The target is a cyclin-like domain-containing protein from Coemansia.

Target sequence: MSTAVVVTPAADAIAGIQPPSLRLLQTAACSVKELLRPGGMVSSNLRSNFAHLMAGSPPALPPIETFVCTVARTLGVSALVVATSLVYVERLSGRLPRSASGRADTPYRIFLAALLLADKYWSDRAVTIKSLVVAAGGLFRHREILAMERALLRVLRFDLSVSPEHIRRFADDLGLDIGAA

Starting minibinder sequence: MSENAVTEKSEFVKELRRFLEENRDKLSDGEIEEMIADYEEYLRNNPGDFGPLARYFRYFVEVAKEFL

The two are predicted to dock like this:
């Protein structure tokens, strides 16, 4: 046992037991929704790619805002964890090429991967991939979520380091409440 | 280590082993090696990280090697 764990107790006491606010969840949903709308890509070209890749049947995806709220509520993740996932999405945004494109379900996958990594970063009792699959309504398999987790690690250059103070300042700068109650 | 940490290790090992067993026919040796390589890269870049994330990756690497 080392003293390194003691460095986080104030943020953990506040954010670790506080549920994420609706506004925080809406911000997280917006961040993943806007990731793959590159200025250099033609919108009709993106639609053609999605239609082609979904030729069997279109996926029945809930609105991303509903998905994010449902997943976070079902898993009982903290405001700290959701805010950390948002930091990871922001880092991802800065590392994606402008030509980056994705499928209709890519924002959902990115959110789950970022949330999973954020939860593992802080929690000794981390959310299992099985519980994440159930919370996501079975839209994605274990294998798919794990593959996106690994892809996110690679794009983030394996740098996931954050501190509770960093997350608090990030939230404050955005006017987001992560547990100031 | 606390009792919760021991329980967490046990549940993680069970979940990971089950995942690899359930997906064995869908995963080549090369894919398992890539997974191991990715998590070993995290550990190599973060040698002082002994937190929950690094512990999870160390266990993943250890268990996944059993399937090669």

All structures and outcomes here come from computation, and none has been measured in an experiment.

## Round 1: Phe19

The binder's Phe19, in helix 1, rests against the target's His142, Arg143 and Leu146. What does F19H do?

Result: The variant ranks worse than the start and cannot be placed reliably on the target. Histidine is probably too polar for this patch.

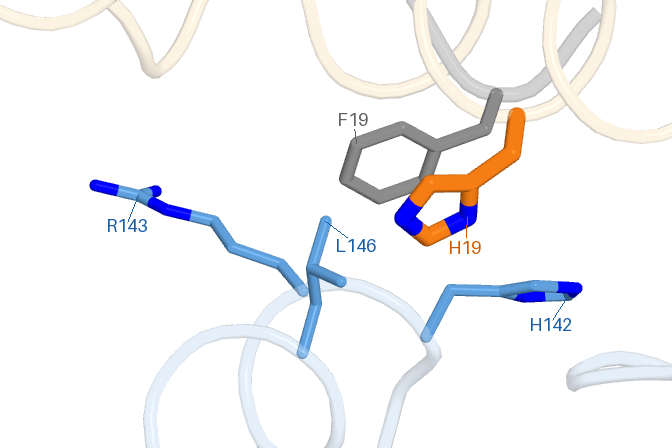
F19H overlaid on the earlier pose, with the old side chain gray, the new one orange, and target His142, Arg143 and Leu146 blue. Each close-up shows one of several predicted models, with close polar atoms joined by dashes; the text goes by what most predictions agree on, which may be fewer bonds.

## Round 2: Asn46

From a binder loop, Asn46 hydrogen-bonds to the backbone of target Phe158. How does N46W fare?

Result: It is predicted to bind far worse, and its pose is uncertain. Bulky tryptophan likely cannot reproduce the small amide's bond.

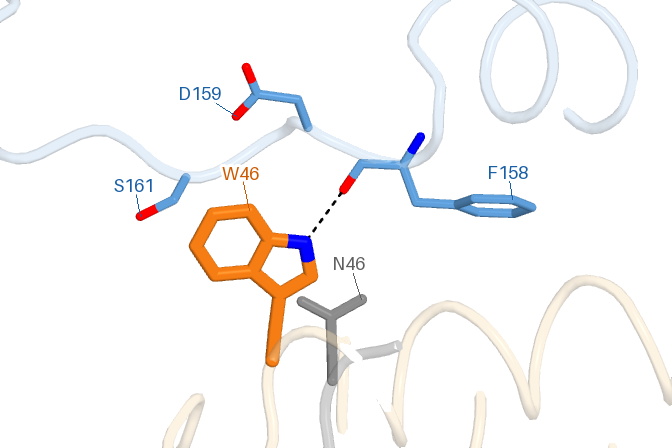
N46W beside target Phe158, Asp159 and Ser161.

## Round 3: Tyr39

Tyr39 in binder helix 2 hydrogen-bonds to target Glu149 and lies against Arg150 and Leu153. What follows from Y39N?

Result: The change is predicted to be very harmful. No dependable pose emerges, perhaps because asparagine is too short to fill the ring's space.

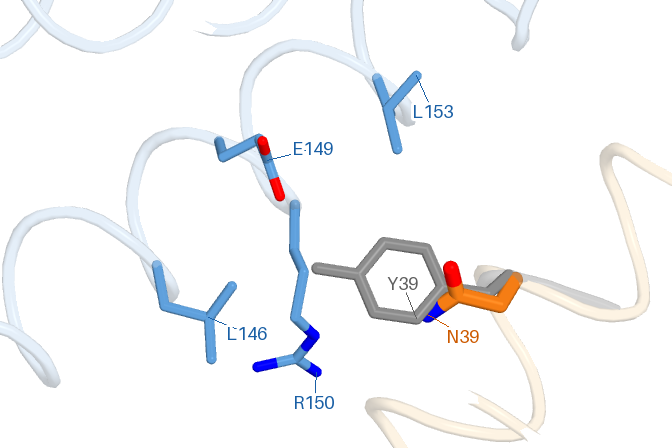
Y39N overlaid on the earlier pose, with target Glu149, Arg150 and Leu153.

## Round 4: Phe12

Phe12 in binder helix 1 makes no consistent target contact. Does F12P matter?

Result: It ranks better and becomes the parent sequence. Pro12 only grazes target Asp124. Binder Pro52 gains contact with target Tyr121 and Trp122, while binder Glu8 leaves target Arg125. Proline may reshape the start of the helix and so adjust the fit.

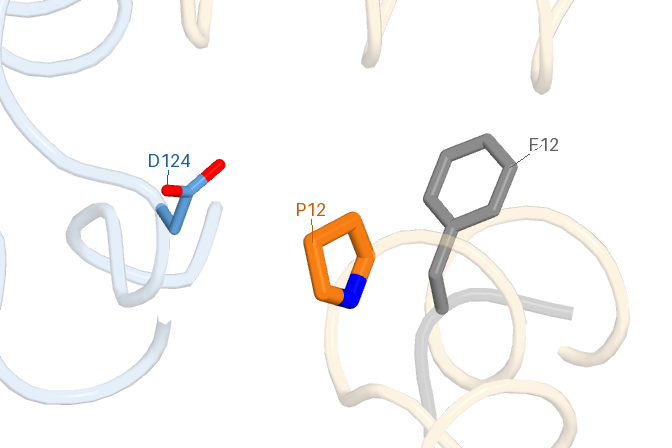
F12P near target Asp124.

## Round 5: Arg55 and Phe57

In binder helix 3, Arg55 forms a salt bridge with target Asp124, and Phe57 touches target Leu153. How does R55A/F57L compare with the parent sequence?

Result: It ranks far worse, with no reliable placement. Losing the charge, the ring or both could be responsible.

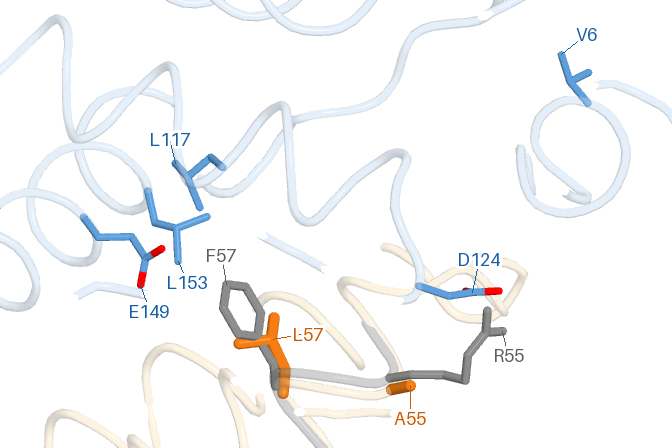
R55A/F57L with target Leu117, Asp124 and Leu153.

## Round 6: Lys26 and Phe50

The backbone of Lys26, in binder helix 1, hydrogen-bonds to target Arg143; the binder's loop residue Phe50 has no regular target partner. What comes of K26S/F50H?

Result: The pair is predicted to be helpful and joins the parent sequence. Ser26 keeps the backbone bond and adds another to Arg143 through its hydroxyl, while His50 still lacks a steady contact. The added bond may explain the gain, but neither change is tested alone.

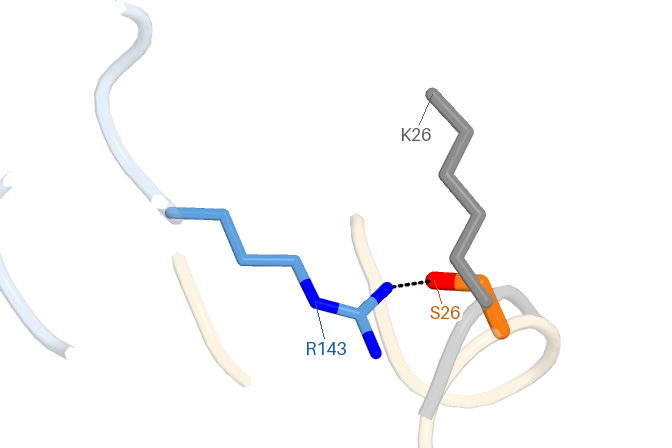
K26S beside target Arg143.

## Round 7: Tyr42

Tyr42 in binder helix 2 sits against target Phe158 and Leu160. What is the effect of Y42W?

Result: Predicted binding is far worse, and the pose is unresolved. The larger ring system may not fit this hydrophobic site.

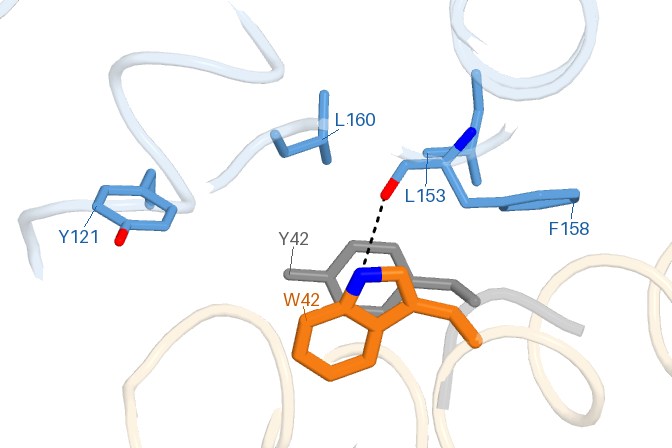
Y42W among target Tyr121, Leu153, Phe158 and Leu160.

## Round 8: Leu27

The binder's loop residue Leu27 just brushes target Arg143. Where does L27E rank?

Result: It ranks worse. Glu27 finds no lasting partner, and Arg143 loses its contacts with binder Phe19 and Ser26. Leucine may help hold those residues in position.

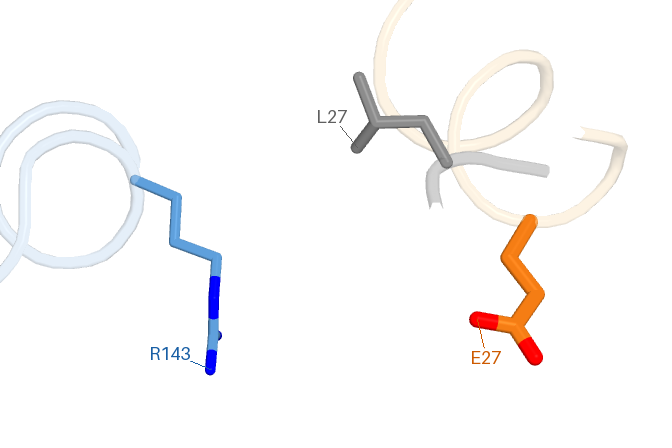
L27E near target Arg143.

## Round 9: Glu41 and Asn45

In binder helix 2, Glu41 leans on target Phe158, which Asn45 scarcely reaches. What does E41M/N45V do?

Result: It is predicted to be harmless, ranking about the same, and is not kept. Both new side chains lie against Phe158, so extra hydrophobic contact here seems to add little.

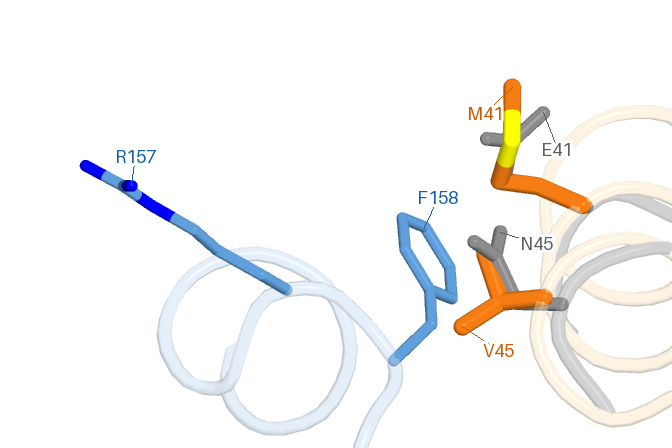
E41M/N45V with target Arg157 and Phe158.

## Round 10: Asp38 and Arg55

Asp38 in binder helix 2 forms salt bridges with target Arg150 and Arg154, and binder Arg55 pairs with target Asp124. How does D38W/R55Y fare?

Result: The variant is predicted to bind far worse and has no trustworthy pose. Lost charge pairing is a plausible cause, though each change's share is unknown.

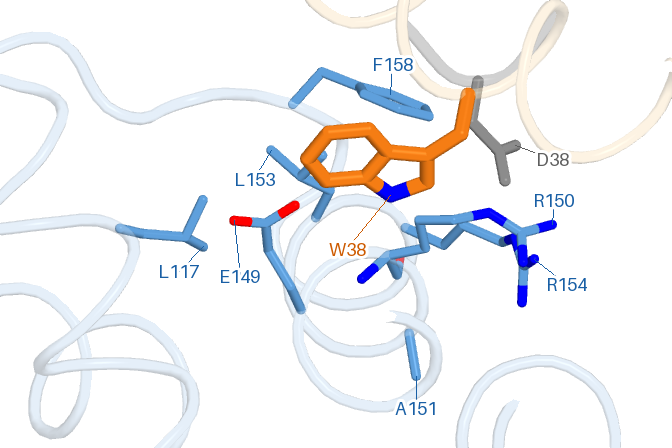
D38W overlaid on the earlier pose, near target Arg150, Leu153 and Arg154.

## Round 11: Glu15

Glu15 in binder helix 1 contacts target Thr128 and Ile129 and hydrogen-bonds to the backbone of Ile129 and Lys130. What happens with E15I?

Result: It ranks far worse, leaving the binder's placement in doubt. The likely reason is that isoleucine's side chain cannot accept hydrogen bonds.

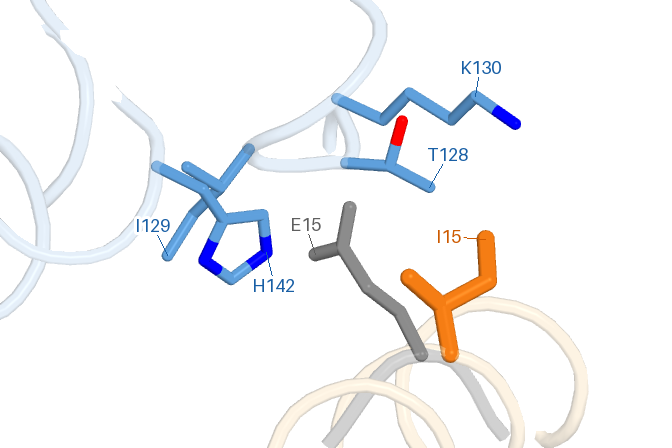
E15I overlaid on the earlier pose, with target Thr128, Ile129 and Lys130.

## Round 12: Pro12 and Glu15

In the parent sequence, binder Pro12 skims target Ala126 and Thr128, near the backbone bonds made by binder Glu15. What does P12L/E15L do?

Result: Together they are predicted to be very harmful. Leu12 has no steady contact, and Leu15 only grazes Thr128. Target Arg143 loses contacts with binder Phe19 and Ser26, and target Tyr121 with binder Pro52. Losing glutamate probably matters again, though removing proline may contribute.

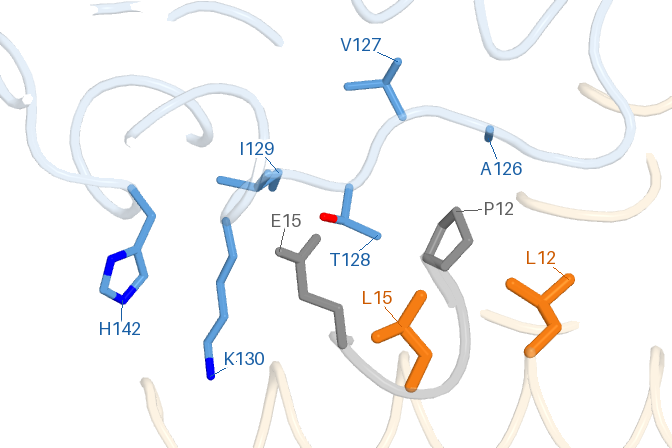
P12L/E15L with target Ala126, Thr128, Ile129 and Lys130.

## Round 13: Glu31 and Leu53

Glu31 in binder helix 2 forms a salt bridge with target Arg143. Leu53 in helix 3 nestles against target Lys120 and Tyr121, bonding to Lys120 backbone to backbone. How does E31L/L53A rank?

Result: It ranks far worse. Leu31 merely brushes target Arg150, and Ala53 keeps only the backbone bond. The binder shifts, and its Glu15 loses hold of target Ile129 and Lys130, suggesting that one or both old side chains anchor the pose.

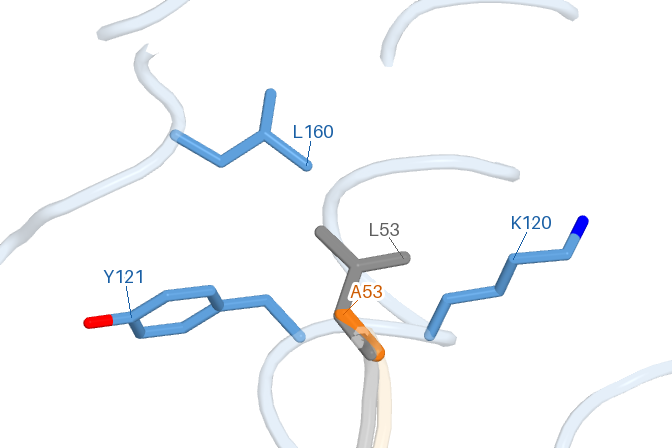
L53A with target Lys120, Tyr121 and Leu160.

## Round 14: Glu15 and Phe19

Binder Glu15 bonds to the target backbone at Ile129 and Lys130, while binder Phe19 covers target His142, Arg143 and Leu146. What follows from E15N/F19T?

Result: This variant is predicted to bind worse. Asn15 hardly reaches target Thr128, and Thr19 retains only His142. Binder Asn23 gains contact with His142, but binder Ser26 loses its bonds to Arg143. Both replacements may be too short.

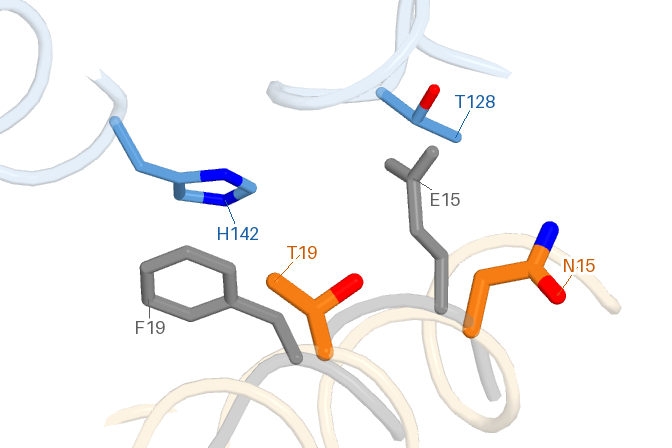
E15N/F19T with target Thr128 and His142, the earlier binder overlaid on the new pose.

## Round 15: Pro52

Pro52 in binder helix 3 lies along target Tyr121, Trp122, Ser123 and Asp124. What is the effect of P52N?

Result: It is predicted to bind far better and is kept. Asn52 hydrogen-bonds to the Trp122 backbone and still touches Ser123 and Asp124. Binder Tyr56 gains bonds to the backbone of those two residues, and binder Val6 meets Asp124. Binder Tyr39 loses its bond to target Glu149, and binder Arg55 its salt bridge. The new bonds to the target backbone probably outweigh these losses.

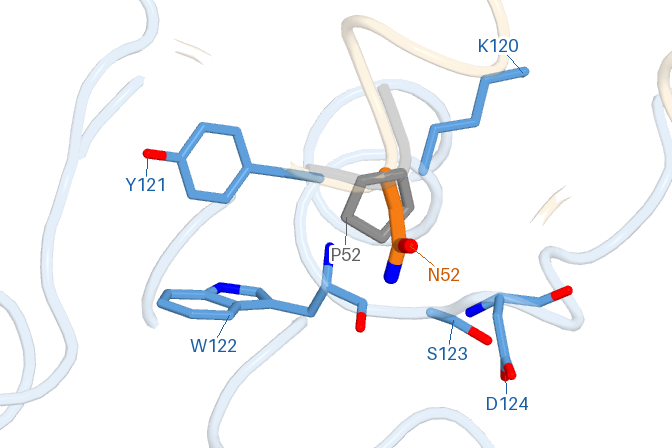
P52N with target Tyr121, Trp122, Ser123 and Asp124.

## What the predictions favor

The best design carries F12P/K26S/F50H/P52N and ranks far better than the start.

Final sequence: MSENAVTEKSEPVKELRRFLEENRDSLSDGEIEEMIADYEEYLRNNPGDHGNLARYFRYFVEVAKEFL

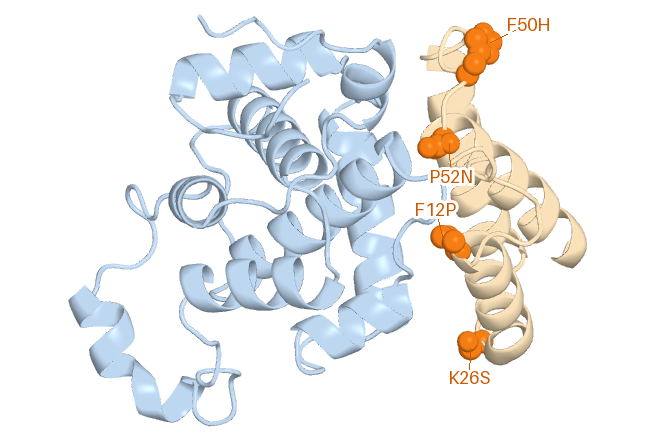
The final complex, with the target pale blue, the binder pale orange and the side chains of F12P/K26S/F50H/P52N as orange spheres.

The predictions favor polar binder side chains that reach the target's backbone: Glu15 at Ile129 and Lys130, Asn46 at Phe158, Asn52 at Trp122, and Tyr56 along the following loop. The target's Arg143, Arg150 and Arg154 appear to suit acidic or hydrogen-bonding partners, supplied by binder Ser26, Glu31 and Asp38, although these positions are varied only in pairs.

For packing, the predictions favor the binder's aromatic Phe19, Tyr39 and Tyr42, with less direct evidence for Leu53 and Phe57. Binder Pro12 and Leu27 seem to help through shape despite little contact. The changes to avoid are hydrophobic replacements for Glu15, tryptophan at 42 or 46, smaller polar residues at 19 or 39, and glutamate at 27.